Client: The target is a DUF4183 domain-containing protein from Bacillus paramycoides, possibly just one domain of it.

Target sequence: MPKKISNELYYAISNGIQVTYTNEDKLDLYQSVNIHSPDRVSYINLFINGLLQSPNSYKVEEWQLSLITNLAPKKGTLIILQFITLL

Starting nanobody, numbered sequentially: QVQLVESGGGLVQAGGSLRLSCTASGYTLSGISLAWYRQAPGKERELVAAISSLGKPYYADSVKGRFTISRDNTKNTVSLQMDSLKPEDTAVYYCNAKDYYGNRRSSLDFWGQGTQVTVSS

In silico complex, binder last:
């Protein structure tokens, strides 16, 4: 009985300055979801401009993503948090 | 041993205000995520407000504009100012502290025993 994997995506666009992303930054395209706490899902991945980020380069908390970086992503860069839940 | 102790609950009339406070002993709250949850009888516990490890607050839609979460790291406390209270805010309110790392489940997840808030018409 394969499967029960939920895959939910949060989308935001970088403004070139911010390193903290919240549900207020959510793009409402593609059924974007709110940010989930790591406690509520099985896995979280972060993609910036399509590139998978090291877990050491960000922090996910209740309703917040913080990038641990000196350089914000370039303006217009797509930010994707992927939430995977094994059911 | 870590303990979170809530205070400030009680009975208040609709439109009134209460200030909840939560003080930790046995652990320093600085740099960790803090939250208030509530649970009404027969309902699931729900997140009301959170303040991130970096100090940024967030609120459930049902309380935005009425509640204010804050932290005082020198007093090792987190507080919830509740204004314009409604009967539907009646619940047991729980203080919660979590320490998150990257994309991982928190390794620390402490809960208080709760404080009753009752809002009458």
């Amino acid at each position: 009985m394969p499967k029960k994997i939920s895959n939910e995506l949060y989308y935001a666009i970088s403004n070139g300055i911010q390193v903290t992303y919240t549900n207020e930054d959510k793009l409402d395209l593609y059924q974007s979801v709110n940010i989930h706490s790591p406690d509520r899902v099985s896995y979280i991945n972060l993609f910036i401009n399509g590139l998978l980020q090291s877990p050491n380069s960000y922090k996910v908390e209740e309703w917040q993503l913080s990038l641990i970086t000196n350089l914000a992503p370039k303006k217009g860069t797509l930010i994707i948090l992927q939430f995977i839940t094994l059911l | 041993q870590v303990q979170l102790v809530e205070s400030g609950g009680g009975l208040v009339q609709a439109g009134g205000s209460l200030r909840l406070s939560c003080t930790a002993s046995g652990y320093t709250l600085s740099g960790i995520s803090l939250a208030w949850y509530r649970q009404a009888p027969g309902k699931e516990r729900e997140l009301v407000a959170a303040i991130s490890s970096l100090g940024k607050p967030y609120y459930a839609d049902s309380v935005k504009g009425r509640f204010t979460i804050s932290r005082d790291n020198t007093k090792n406390t987190v507080s919830l100012q509740m204004d314009s209270l409604k009967p539907e805010d009646t619940a047991v309110y729980y203080c919660n502290a979590k320490d998150y790392y990257g994309n991982r489940r928190s390794s620390l997840d402490f809960w208080g025993q709760g404080t009753q808030v009752t809002v009458s018409s």

Consultant: The structures are computed models, and every verdict on binding is a prediction drawn from them rather than a measurement.

Client: What does N103Y do in the nanobody's CDR3?

Consultant: It is predicted to weaken binding greatly. N103 nestles against the target's I44, P55 and Y58, hydrogen bonding to the I44 backbone and to Y58. With tyrosine, the model finds no reliable placement for the nanobody. The site probably needs the size and bonding pattern of a compact amide.

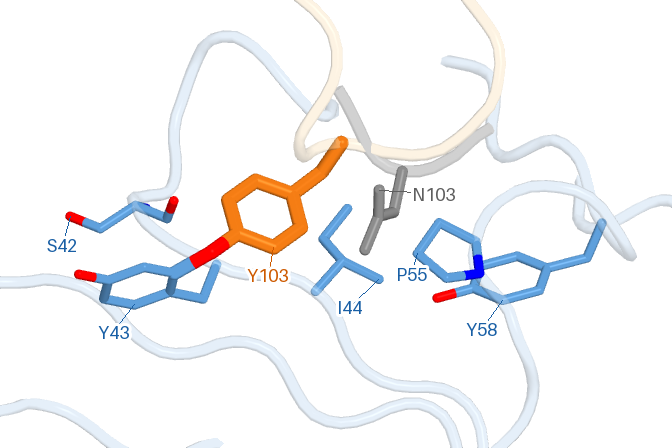
N103Y beside target I44, P55 and Y58, with the old side chain gray, the new one orange and the target's residues blue. Each close-up shows one of several predicted models, with close polar atoms joined by dashes; some don't hold up in repeat predictions, and the text doesn't count them.

Client: And S53G, in CDR2?

Consultant: That variant comes out behind in the prediction. S53 hydrogen bonds to the target's K59 and E61, and its backbone also bonds to E61. The glycine variant has no dependable bound arrangement, plausibly because the hydroxyl that holds this loop to the target is gone.

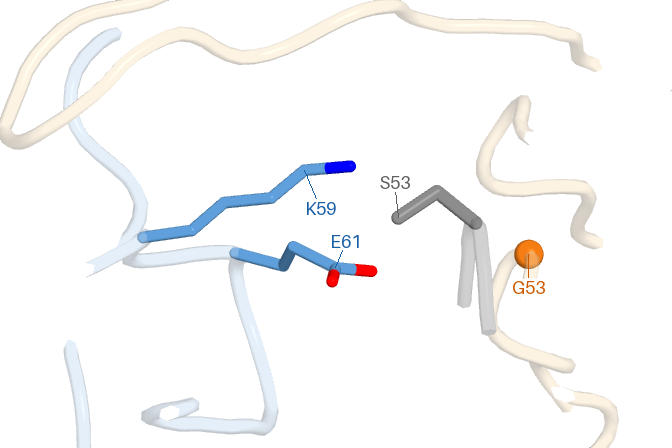
S53G with target K59 and E61.

Client: What about R105G in CDR3?

Consultant: Predicted binding is about the same, so the edit is not kept. R105 lies against the target's D39 and hydrogen bonds to the V41 backbone, whereas glycine only grazes P38 and D39. The nanobody's Y100 gains contact and a hydrogen bond with target E62, which may offset the loss.

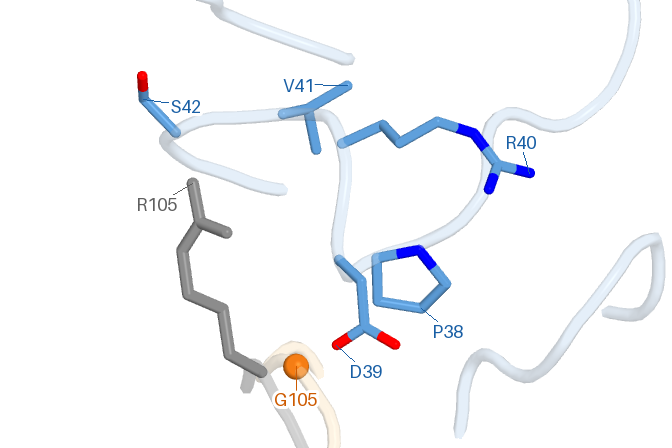
R105G with target P38, D39 and V41.

Client: How does S52P fare in CDR2?

Consultant: It is predicted to strengthen binding, making this the best design so far. Serine's hydrogen bond to target Q64 gives way to a proline ring resting against that residue. The nanobody's L54 gains a backbone hydrogen bond to Q64 and contact with S66, while its K56 and Y58 leave target T22. Proline restricts the backbone, so it may hold the loop in a shape that suits this strand.

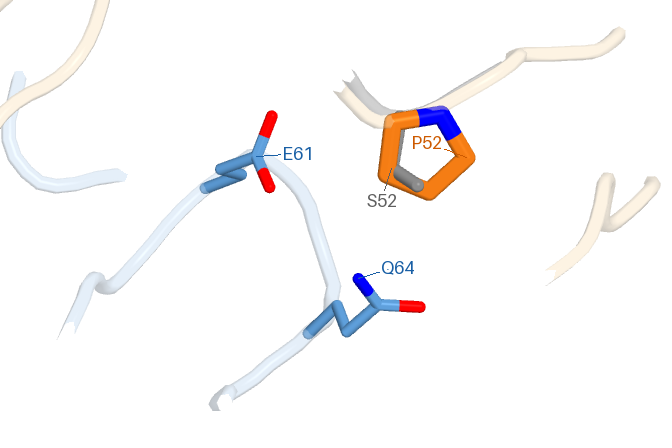
S52P with target E61 and Q64.

Client: What happens with Y58N in the nanobody's CDR2?

Consultant: This comes out ahead in the prediction and joins S52P in the best design so far. The tyrosine lies against target E62 and W63 and hydrogen bonds to their backbone; asparagine keeps only contact with W63. Elsewhere, the nanobody's P52 reaches target E61, Y100 bonds to E62, and N103 bonds to the target's Y58, though G102 loses a backbone bond to that residue. The smaller side chain may let both loops settle better.

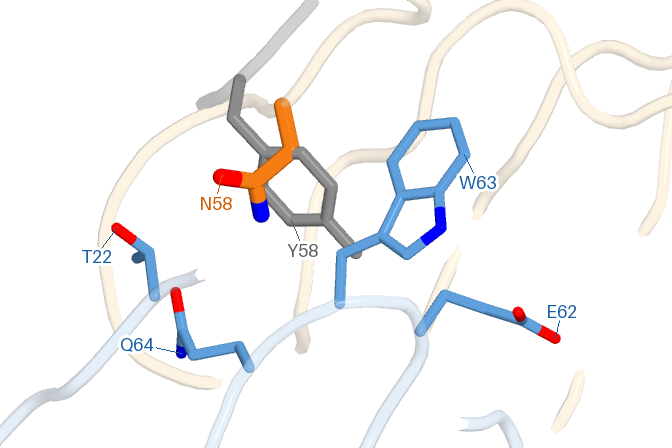
Nanobody edit Y58N with target T22, E62, W63 and Q64.

Client: What does S53A do in CDR2?

Consultant: Binding is predicted to weaken. Serine's hydrogen bonds to target K59 and E61 disappear, and alanine makes no lasting contact. Farther off, the nanobody's R105 loses its bond to the target's V41 backbone. Alanine and glycine both lack the hydroxyl, which suggests that smallness alone is not enough here.

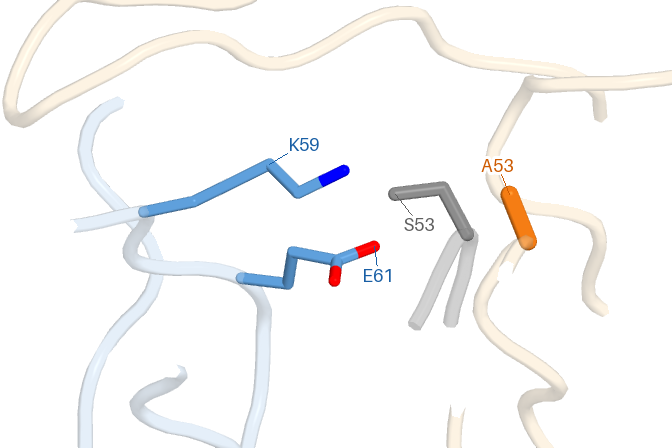
S53A with target K59 and E61.

Client: And P52F, next door?

Consultant: The prediction puts it behind the best design so far. Phenylalanine touches target E61 and Q64 just as proline does. However, the nanobody's S53 loses its hydrogen bonds to E61, and framework Y37 loses its bond to E62, although S33 gains one to E61. The bulky ring probably displaces neighbors that serve these glutamates.

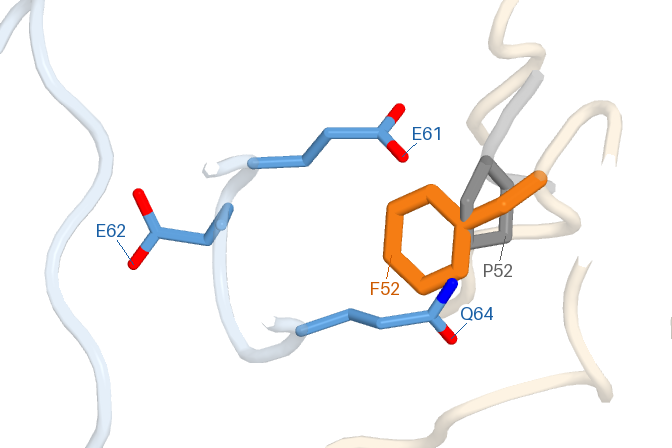
P52F with target E61, E62 and Q64.

Client: What about G102Q in CDR3?

Consultant: It comes out far behind in the prediction. G102 pairs backbone to backbone with V60, on a target strand. Glutamine loses that hydrogen bond and merely brushes the target's N56, while the nanobody's N103 comes away from I44 and P55. CDR2 picks up contacts, but evidently too little to compensate. Such a close approach may leave no room for a side chain.

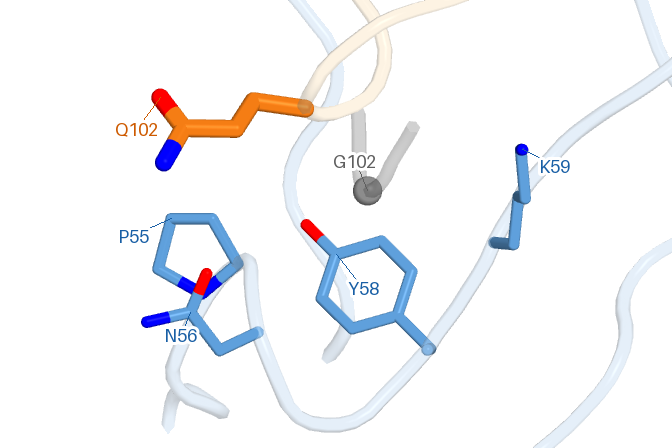
G102Q with target P55, N56, Y58 and K59.

Client: How does G55Q fare in CDR2?

Consultant: It is predicted to weaken binding. G55 only skims target Q64, and glutamine finds no stable partner. The neighboring L54 of the nanobody loses its backbone hydrogen bond to Q64. Glycine can adopt backbone angles that are costly for other residues, so its value may lie in shaping the loop.

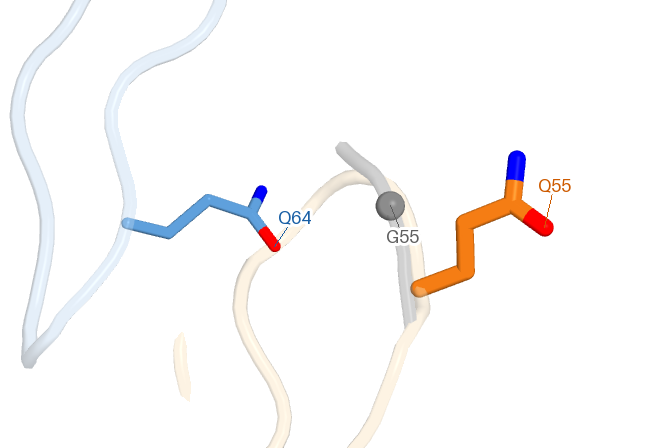
G55Q with target Q64.

Client: What does G102D do in CDR3?

Consultant: A large loss of binding is predicted. Glycine's backbone bond to target V60 gives way to a complex the model cannot place with confidence. Aspartate is shorter than glutamine, but probably still crowds the strand, and burying its charge would add a cost.

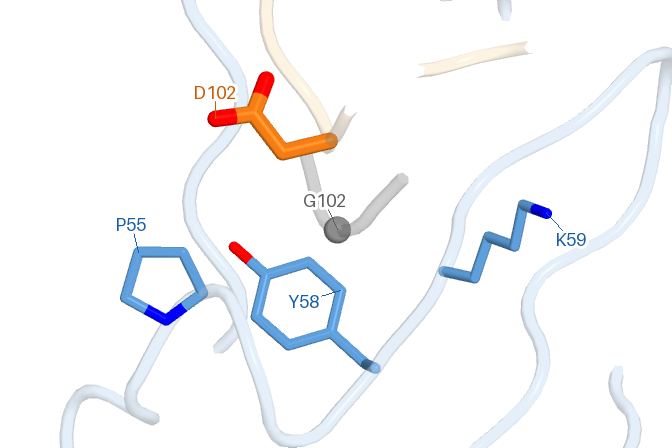
G102D with target P55, Y58 and K59.

Client: And S33E, in CDR1?

Consultant: That variant falls far behind in the prediction. S33 makes only glancing contact with target E61, and with glutamate no trustworthy binding arrangement emerges. A longer, negative side chain near the target's E61 and E62 would likely be both crowded and repelled.

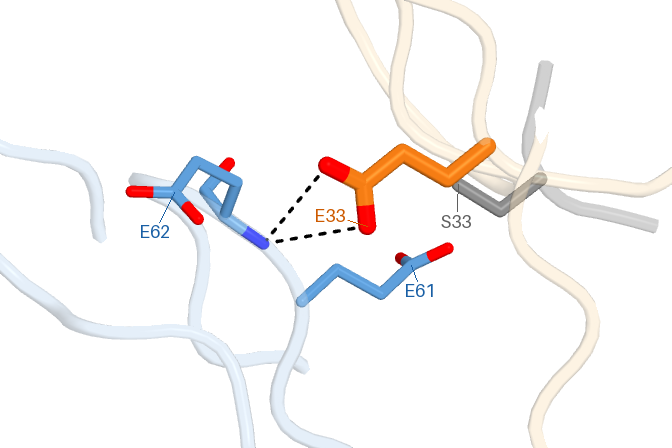
S33E with target E61 and E62.

Client: What about G55N in CDR2?

Consultant: It comes out behind in the prediction. Glycine lightly touches target Q64, and asparagine adds only a similar touch on T20. The nanobody's L54 loses its backbone bond to Q64, as it does with G55Q, and N103 loses its bond to target Y58. The shared loss supports the idea that glycine helps position L54.

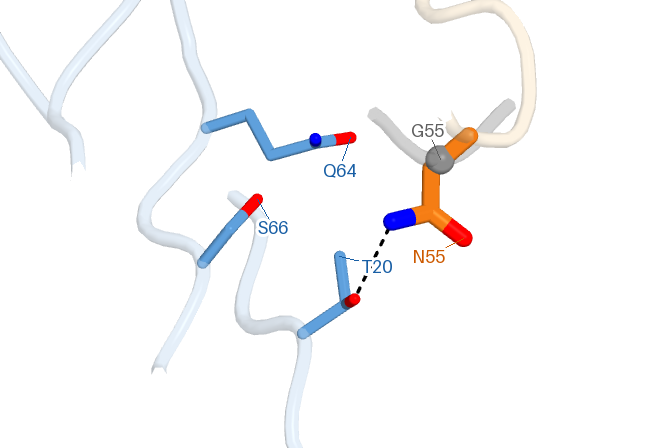
G55N with target T20, Q64 and S66.

Client: What happens with Y100Q in CDR3?

Consultant: It is predicted to weaken binding sharply. Y100 lies against target P38, E61 and E62 and hydrogen bonds to D39 and E62. With glutamine, the nanobody's placement becomes uncertain. An amide can form hydrogen bonds, but probably cannot replace the broad, rigid ring that spans these residues.

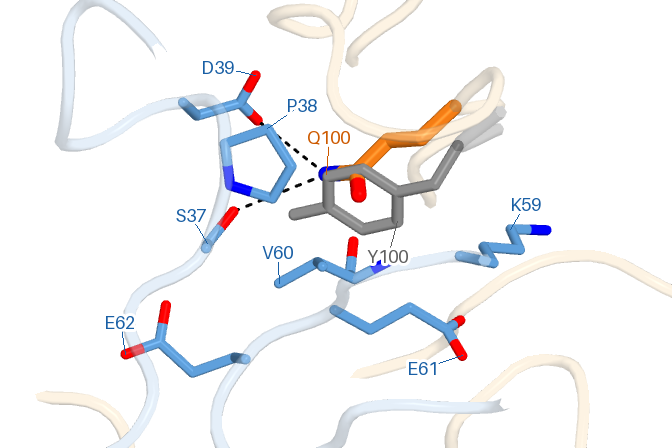
Y100Q with target S37, P38, D39, E61 and E62.

Client: How about N103S, in the same loop?

Consultant: The prediction leaves it far behind. Serine still touches the target's I44 and Y58, but loses asparagine's hydrogen bonds to the I44 backbone and Y58, along with the P55 contact. With both a larger and a smaller residue faring badly, asparagine's particular reach seems to matter.

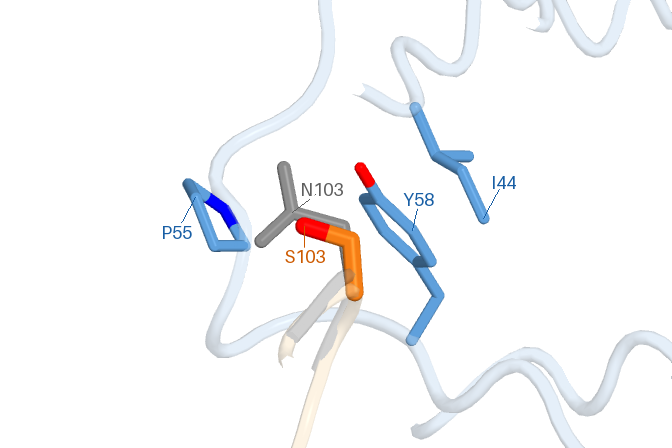
N103S with target I44, P55 and Y58.

Client: And G102W, just before it?

Consultant: Binding is predicted to weaken greatly. Where glycine bonds to the target's V60 backbone, tryptophan yields no credible bound model. Neutral polar, acidic and aromatic replacements all do poorly here, pointing to lack of space as the common cause.

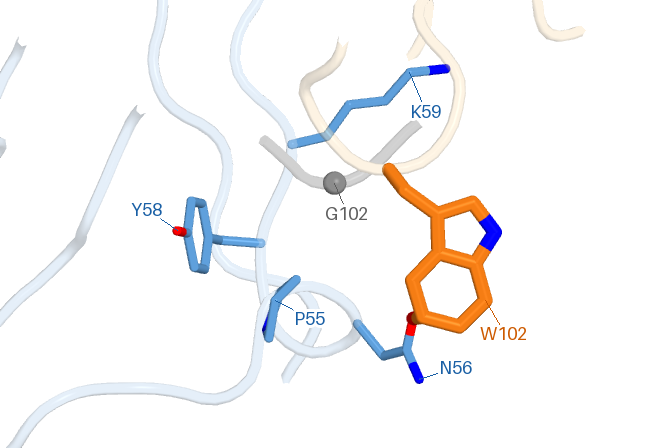
G102W with target P55, N56, Y58 and K59.

Client: What does K56N do in the nanobody's CDR2?

Consultant: It comes out ahead in the prediction, so it is kept in the best design so far. Lysine and asparagine both make only marginal contact with target Q64. The other change is that the nanobody's framework D61 moves near target E24, a pairing of like charges that should not help. The contacts do not explain this gain.

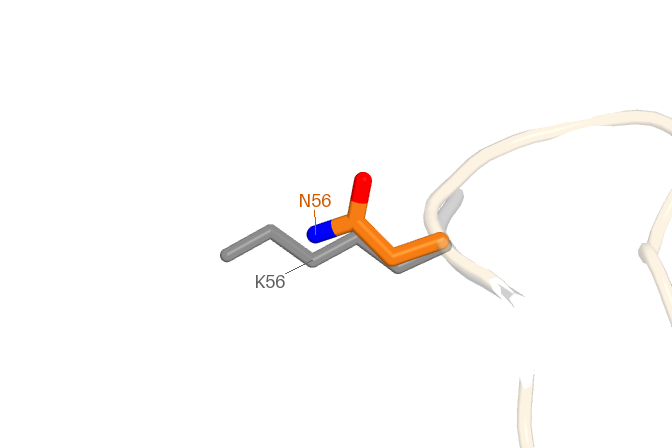
Nanobody edit K56N, with no target residue close enough to be drawn.

Client: What about L108D in CDR3?

Consultant: It is predicted to weaken binding. Neither leucine nor aspartate stays in touch with the target. The nanobody's Y100 gains contact with target S37 and a bond to D39, while P52 loses contact with E61. These shifts give no clear explanation, though added negative charge may be unwelcome facing an acidic surface.

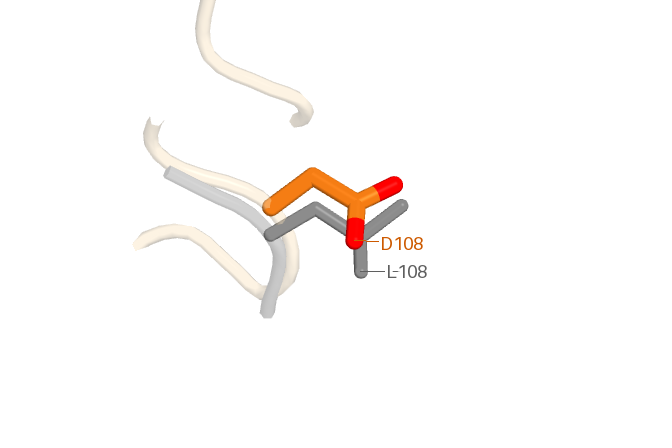
L108D, with no target residue close enough to be drawn.

Client: Which design is best overall?

Consultant: The one carrying S52P/K56N/Y58N. It comes out far ahead of the start in the prediction, with moderate confidence in its modelled interface.

Final sequence: QVQLVESGGGLVQAGGSLRLSCTASGYTLSGISLAWYRQAPGKERELVAAIPSLGNPNYADSVKGRFTISRDNTKNTVSLQMDSLKPEDTAVYYCNAKDYYGNRRSSLDFWGQGTQVTVSS

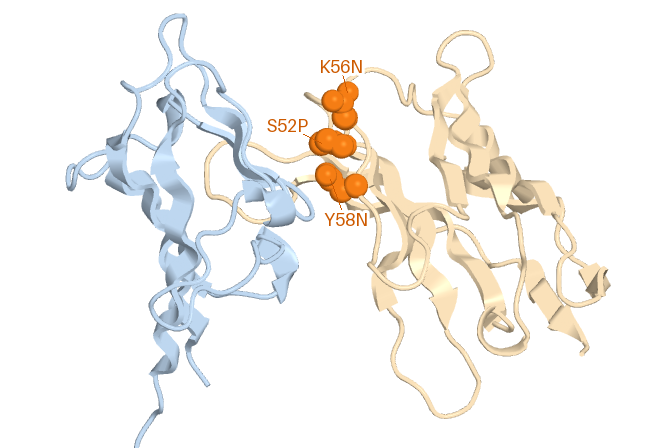
The whole final complex, with the target pale blue, the nanobody pale orange and the side chains that differ from the start as orange spheres.

Client: So what does this target want from a binder?

Consultant: The predictions favor a closely fitted CDR3. The nanobody needs Y100's aromatic ring across target P38, E61 and E62, G102 for backbone pairing with V60, and N103's amide at the I44 backbone. The R105 side chain appears dispensable.

In CDR2, they favor compact proline at 52 against target E61 and Q64, serine's hydroxyl at 53 for K59 and E61, and glycine at 55, apparently to keep L54 bonded to Q64. Asparagine is preferred over tyrosine at 58, beside target W63, and over lysine at 56 for unclear reasons.

Other modelled contacts are untested by edits: the nanobody's Y37 and L47 meet target E62, S106 bonds to D39, K98 forms salt bridges with D39 and E62, and K64 forms one with E24.

The predictions argue against adding a side chain at nanobody positions 55 or 102, a bulky ring at 52, resizing 103, removing the hydroxyl at 53 or the ring at 100, and placing acidic residues at 33 or 108.